Side-chain swaps in a nanobody against a hemerythrin domain-containing protein

The target is a hemerythrin domain-containing protein from a Nitrospinota bacterium.

Target sequence: MKRSQELIRFSREHHPALVLARRVKLNAPGGGVFKRLAGEFPAKWKKEIAPHFAEEERSILPRLVAAGATELAERLQRDHAELRRLSTQAMGGDAAALKEFGKLIYDHIRFEERVLFPYYEKLTGLF

Starting nanobody, numbered sequentially along the chain: QVQLQESGGGLVQAGSSLRLACAATGSIPGIVRMGWYRQAPGKQRGMVAIINIFGTAKYADSVKGRFTISRDNAKNTVYLQMNSLKPEDTATYYCHALLVPAGRGAIYESDYWGQGTQVTVSS

Folding the sequences together gives this model.
């Protein structure tokens, strides 16, 4: 399926989050690299990841609801809510929460790229 | 299941206007496209106008500039304003609704049709 301009932007924004997920996966919580990632995380969350979630919720979520795609809408909302909860704990110094954030954001981006975005493109292409 | 109820058809003189309405009822929200198709005797059913949940409309060439489709998503109702009616617009007009359920690993289309309403335009 060919991506709309809106979804191309969202997919591009996924790349830095996937890089974060990989670096969190590859580095032990007690190590210096992981501690540096934890120090950088609040800025990445505030400037990049949280605005990305908010924009998806503003532009994609209402259309999923209007289309009756309740399972997709609920998954989007649940994953964003859990990632927000984990981000708060990670910014409070919880290394295990940052580790879990990395795992969930990877799985969430896969869901968006492989399931959500193809469905959304089907909706917009029904002409 | 979705049921479609058309109204507004009738017999009118050429040059007149009619407004068709189609209300969707039933247990299933999430109609992603609604529209009007028409069929004259001896002809195939053809698209007249369709509108999606984003408000984008498409028209058959034969009705552009004369017909306007609009949608009230809160009521799951679509309207067809038909102006400058011609005898060749005479047909049974059918409402159509399309759903795209987010199914188990697949994207499916389900469609529903109304019973039709007659529009007859006398010369």
């Amino acid at each position: 399926m060919k991506r709309s301009q809106e979804l191309i932007r969202f997919s591009r924004e996924h790349h830095p989050a996937l890089v974060l997920a990989r670096r969190v996966k590859l580095n032990a919580p007690g190590g210096g690299v992981f501690k540096r990632l934890a120090g950088e995380f609040p800025a990445k969350w505030k400037k990049e990841i949280a605005p990305h979630f908010a924009e998806e919720e503003r532009s994609i979520l209402p259309r999923l609801v209007a289309a009756g795609a309740t399972e997709l809408a609920e998954r989007l909302q649940r994953d964003h809510a859990e990632l927000r909860r984990l981000s708060t704990q990670a910014m409070g110094g919880d290394a295990a929460a940052l580790k879990e954030f990395g795992k969930l954001i990877y799985d969430h981006i896969r869901f968006e790229e492989r399931v959500l975005f193809p469905y959304y493109e089907k909706l917009t292409g029904l002409f | 299941q979705v049921q479609l109820q058309e109204s507004g058809g009738g017999l009118v003189q050429a040059g007149s206007s009619l407004r068709l309405a189609c209300a969707a009822t039933g247990s299933i929200p999430g109609i992603v496209r609604m529209g009007w198709y028409r069929q004259a005797p001896g002809k195939q059913r053809g698209m007249v106008a369709i509108i999606n949940i984003f408000g984008t409309a498409k028209y058959a060439d034969s009705v552009k500039g004369r017909f306007t489709i609009s949608r009230d998503n809160a009521k799951n109702t679509v309207y067809l304003q038909m102006n400058s009616l011609k005898p060749e617009d005479t047909a049974t007009y059918y409402c159509h609704a399309l759903l795209v359920p987010a199914g188990r690993g697949a994207i499916y289309e389900s469609d529903y049709w109304g019973q039709g309403t007659q529009v007859t335009v006398s010369s």

All structures and outcomes described here are computed predictions, and none has been measured in a laboratory.

The first round combines Gly30Met in the nanobody's CDR1, where glycine grazes target residues Ala66 to Gly68, with Leu98Tyr in CDR3, where leucine rests on the target's Leu126. Predicted affinity falls, and the starting design remains the baseline. The variant cannot be placed reliably on the target; either larger side chain may crowd the interface.

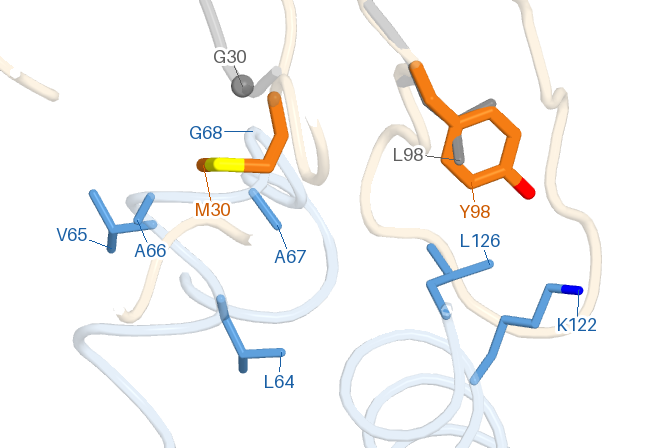
Gly30Met and Leu98Tyr near target Ala67 and Leu126, with old side chains gray, new ones orange and target residues blue. Here and below, any dashes link polar atoms that lie close in one sampled model; the text counts only contacts that most of the models share.

Next come Arg104Leu and Gly105Asp in CDR3. The arginine only brushes the target's Glu71, and the glycine has no stable partner. The modelled interface improves, and both swaps enter the baseline. Leu104 lies against target Glu71, Leu72 and Arg75, while Asp105 makes no lasting contact. Nonpolar packing by the leucine is a plausible cause, although the swaps are not tested separately.

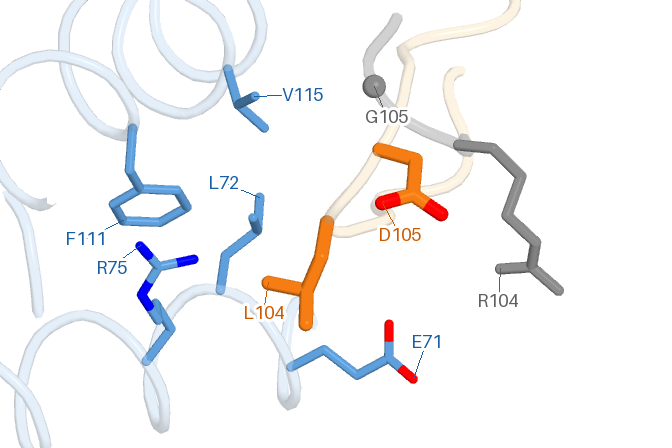
Arg104Leu and Gly105Asp near target Glu71, Leu72 and Arg75.

Val100Ile and Glu109Gln alter a CDR3 valine lying on target Tyr119 and Lys122, and a glutamate that forms a salt bridge with that lysine. The pair is predicted to be strongly deleterious. Ile100 gains a backbone hydrogen bond to Tyr119 and reaches target Leu126, but uncharged Gln109 scarcely meets Lys122. The nanobody's Asn52 also loses its hydrogen bond to the backbone of target Thr124. These polar losses may outweigh the gains.

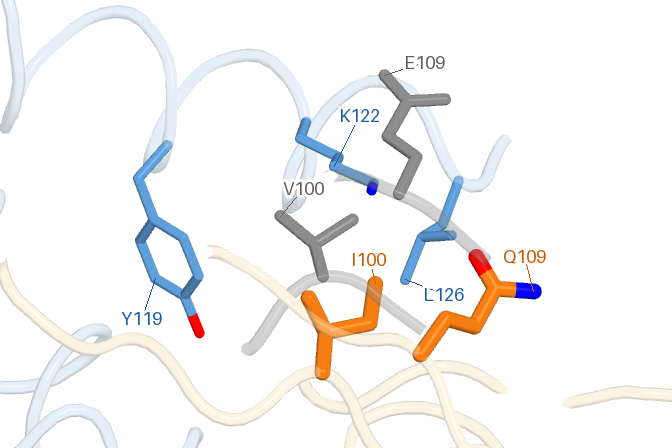
Val100Ile and Glu109Gln with target Tyr119, Lys122 and Leu126.

Val100Phe changes the same valine alone, over target Tyr119 and Lys122. Predicted affinity falls. The ring touches the same two residues, so the contacts offer no explanation, though the site may simply suit a smaller side chain.

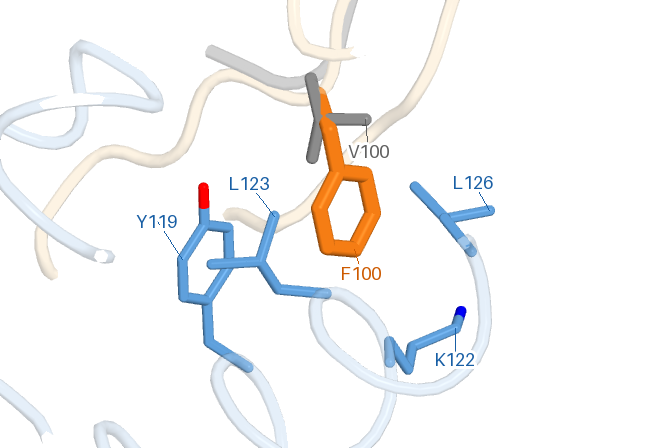
Val100Phe with target Tyr119 and Lys122.

In the following round, Ile50Tyr replaces a CDR2 residue resting on target Leu126, and Glu109Tyr replaces the charged partner of target Lys122. The modelled interface deteriorates sharply. No dependable binding arrangement emerges, perhaps because of the added bulk, the missing charge or both.

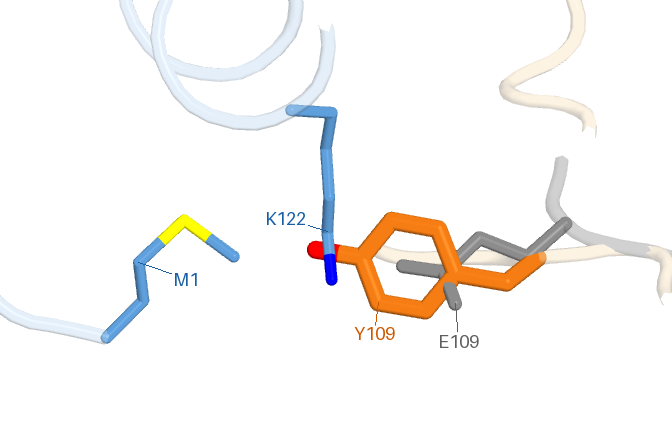
Glu109Tyr near target Lys122.

Ala102Leu and Leu104Pro both lie in CDR3, where the alanine touches target Ala69, Leu72 and Tyr119 and the leucine covers target Glu71, Leu72 and Arg75. Predicted affinity falls steeply, and the nanobody's position becomes uncertain. Leucine may fit poorly in the alanine's place, while proline could bend the loop and remove useful packing.

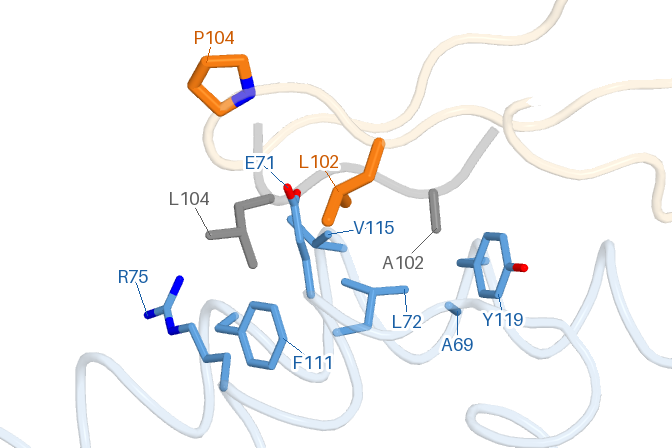
Ala102Leu and Leu104Pro near target Ala69, Leu72, Arg75 and Tyr119.

Ile50Phe and Asn52His change two CDR2 neighbours of target Leu126, of which the asparagine also hydrogen-bonds to the backbone of target Thr124. Together they are predicted to be deleterious. His52 bonds to the backbone of target Leu123 instead, Phe50 makes only glancing contact, and the nanobody's Ile53 slips off target Ala67 and Leu123. The two rings appear to disturb the seating of CDR2.

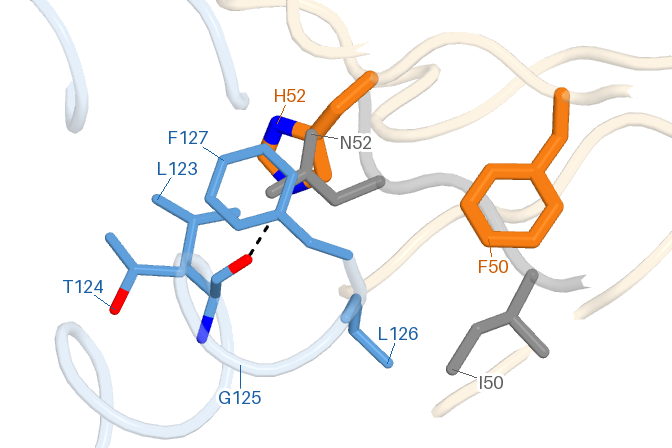
Ile50Phe and Asn52His beside target residues Leu123 to Phe127.

Thr56Asp in CDR2 is paired with Ala102Pro in CDR3. The threonine contacts target Leu126, and the alanine target Ala69, Leu72 and Tyr119. Predicted affinity rises, and the baseline takes up both swaps. Asp56 stays on Leu126 and Pro102 on Ala69 and Tyr119, so no added contact explains the gain. Proline may stiffen the loop in a useful shape, but the aspartate could equally be responsible.

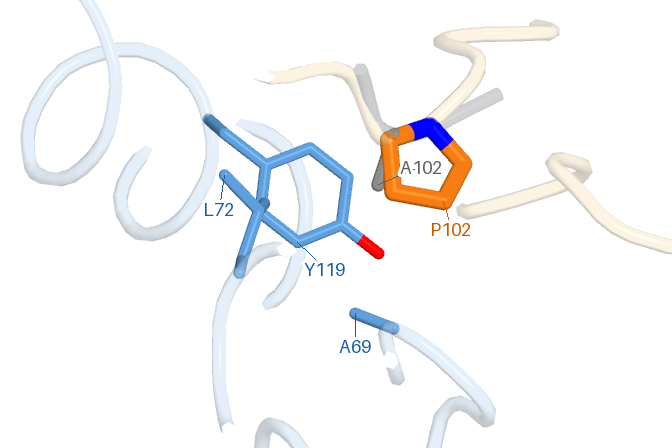
Ala102Pro with target Ala69, Leu72 and Tyr119.

Another round joins Ile51Tyr, at a CDR2 position that skims target Leu126, to Leu104Asn, at a leucine now lying against target Glu71, Leu72, Arg75 and Phe111. The modelled interface deteriorates markedly. Tyr51 finds no stable partner, and Asn104 only grazes target Glu71 and Val115. A polar amide is probably a poor substitute for leucine here, though the tyrosine may also disturb CDR2 itself.

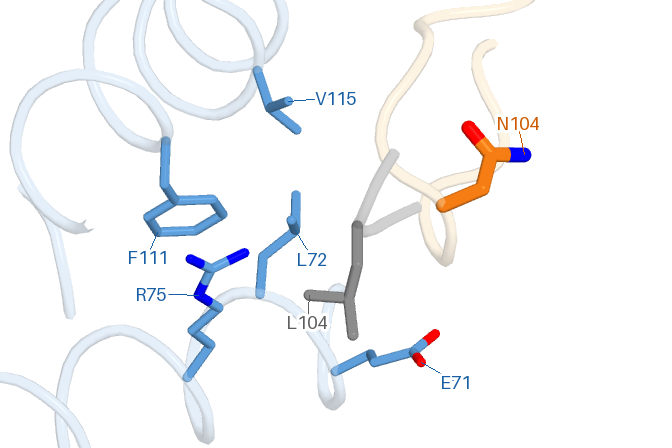
Leu104Asn near target Glu71, Leu72, Arg75 and Phe111.

Ile53Asp and Asp56Trp act on CDR2, where the isoleucine sits against target Ala67 and Leu123 and the aspartate against target Leu126. The combination is predicted to be highly deleterious and yields no trustworthy complex. Burying a charge against nonpolar residues would be costly, and the tryptophan may also be too large.

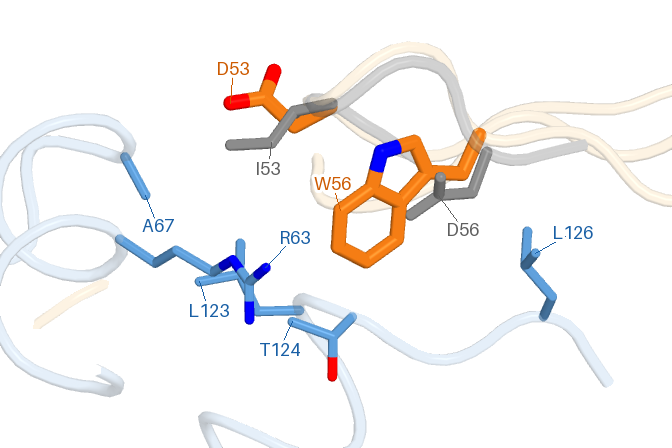
Ile53Asp and Asp56Trp near target Ala67, Leu123 and Leu126.

Phe54Trp enlarges a CDR2 ring touching target Arg63, Leu123 and Thr124, while Gly103Tyr adds a ring where CDR3 brushes target Glu71, Leu72 and Val115. Predicted affinity falls. Trp54 keeps the same partners, Tyr103 remains peripheral, and the nanobody's Asp56 leaves target Leu126. The extra bulk seems to buy no extra packing.

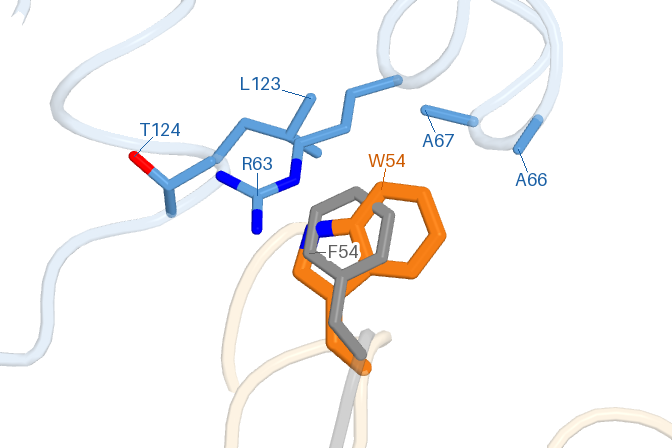
Phe54Trp with target Arg63, Leu123 and Thr124.

Pro101Ile replaces a CDR3 proline in faint contact with target Tyr119. The swap is predicted to be beneficial and joins the baseline. Ile101 itself has no persistent contact, but the loop's other contacts shift: Ile107 gains target Val115 and Glu109 lies closely against target Lys122, while Pro102 loses target Ala69 and Leu104 loses target Glu71 and Arg75. The benefit is probably indirect, with removal of the proline letting the loop settle differently.

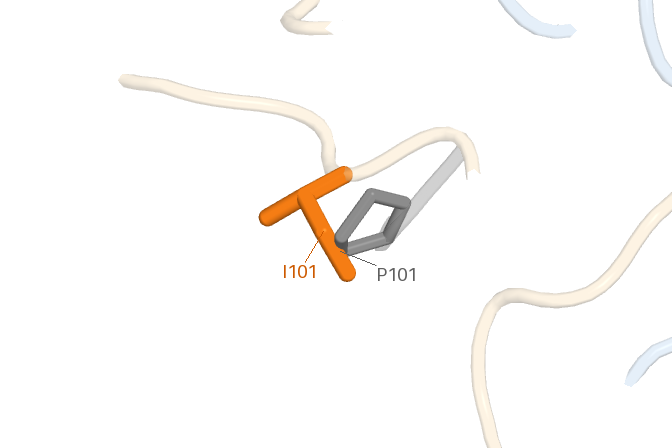
Pro101Ile, with no target residue near enough to be drawn.

Pro102Trp and Glu109Tyr replace a proline resting on target Leu72 and Tyr119 and the glutamate paired with target Lys122. There is a large fall in predicted affinity. Trp102 spreads onto target Ala69, Glu71 and Val115 and hydrogen-bonds to Glu71, while Tyr109 touches Lys122 without a salt bridge. Broader contact apparently cannot make up for losing the charge pair, the proline's rigidity or both.

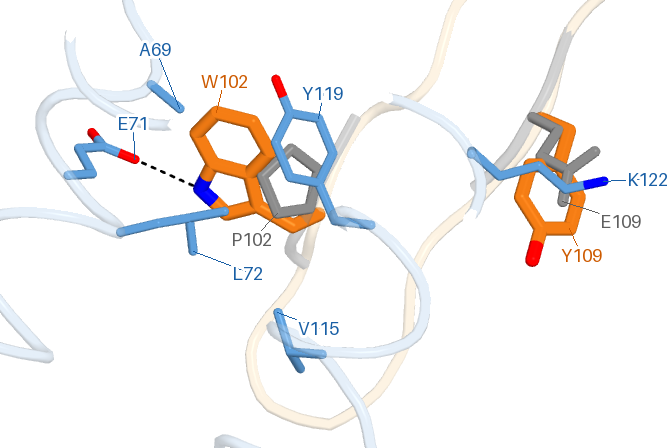
Pro102Trp and Glu109Tyr with target Glu71, Leu72, Tyr119 and Lys122.

Lys58Arg alters a CDR2 lysine lying along target Leu126 and Phe127, and Ala106Gly trims a CDR3 residue that skims target Arg114 and Val115. The pair is predicted to be neutral and is not retained. Arg58 keeps both partners and adds a hydrogen bond to the Leu126 backbone, while Gly106 stays marginal. An exposed hydrogen bond may be worth little in competition with water.

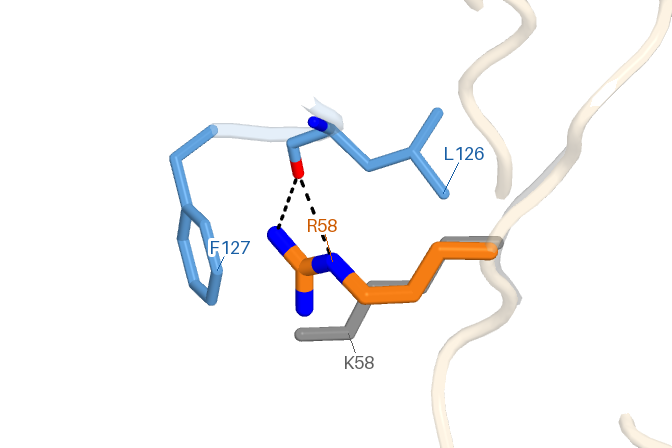
Lys58Arg with target Leu126 and Phe127.

Arg33Tyr in CDR1 and Lys58Ile in CDR2 remove two positive side chains that touch target Phe127, the lysine also meeting target Leu126. The modelled interface deteriorates. Both replacements keep those partners, but the nanobody's Asn52 loses its hydrogen bond to target Thr124. Long, flexible side chains may accommodate the target's tail better.

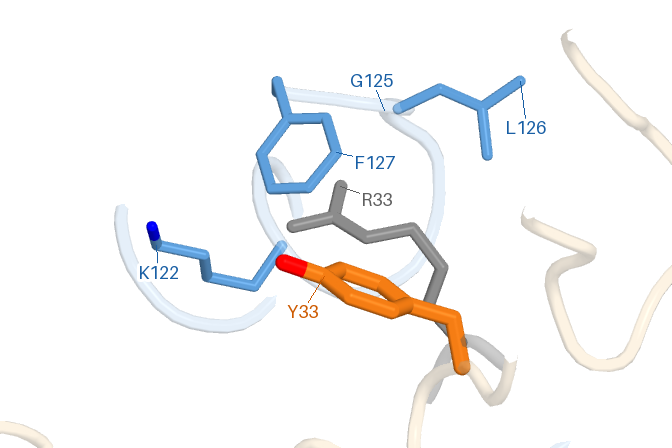
Arg33Tyr near target Leu126 and Phe127.

Ala57Thr changes a CDR2 residue at the fringe of target Leu126. Predicted affinity is essentially unchanged, and the baseline stands. Threonine makes the same faint contact, suggesting that this position contributes little.

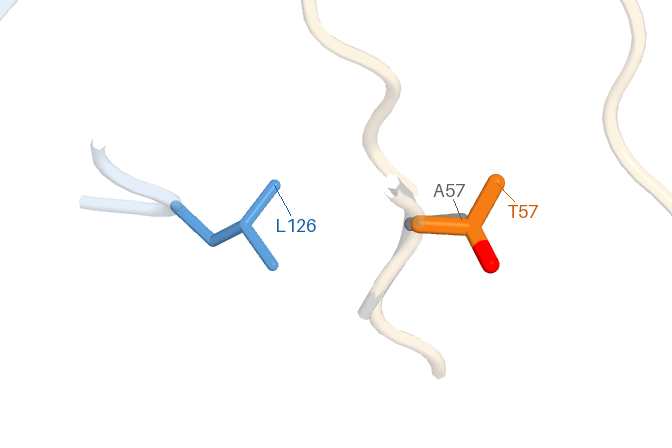
Ala57Thr near target Leu126.

The best design carries Thr56Asp, Pro101Ile, Ala102Pro, Arg104Leu and Gly105Asp. Its interface is modelled with confidence, and its predicted affinity is far above that of the starting nanobody.

Final sequence: QVQLQESGGGLVQAGSSLRLACAATGSIPGIVRMGWYRQAPGKQRGMVAIINIFGDAKYADSVKGRFTISRDNAKNTVYLQMNSLKPEDTATYYCHALLVIPGLDAIYESDYWGQGTQVTVSS

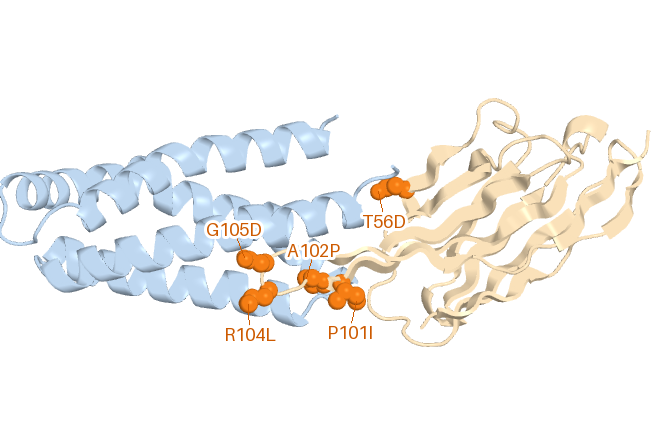
The final complex, with the target pale blue, the nanobody pale orange and the changed side chains as orange spheres.

The predictions favor a binder that covers the target's helical surface around Ala67, Leu72, Tyr119 and Leu123, together with the Leu126 and Phe127 tail. On the nanobody, compact nonpolar side chains suit this surface: Val32 and Ile53 against Leu123, Ile50 against the tail, and Val100, Pro102 and Ile107 around Tyr119. Phe54 adds a ring beside target Arg63, and Arg33 and Lys58 flank Phe127. Leucine is the best residue tried at position 104, and isoleucine is preferred to proline at 101.

The favored polar contacts are Asn52 to the backbone of target Thr124, Glu109 to target Lys122 and, in the final model, Asp105 to target Arg114. Every variant lacking Glu109 fares far worse, although each carries a second swap. The predictions likewise argue against a charge at nanobody position 53 and larger rings at 50, 100 or 102, with only position 100 tested in isolation. Bulk that merely adds contact is not enough to improve the modelled interface.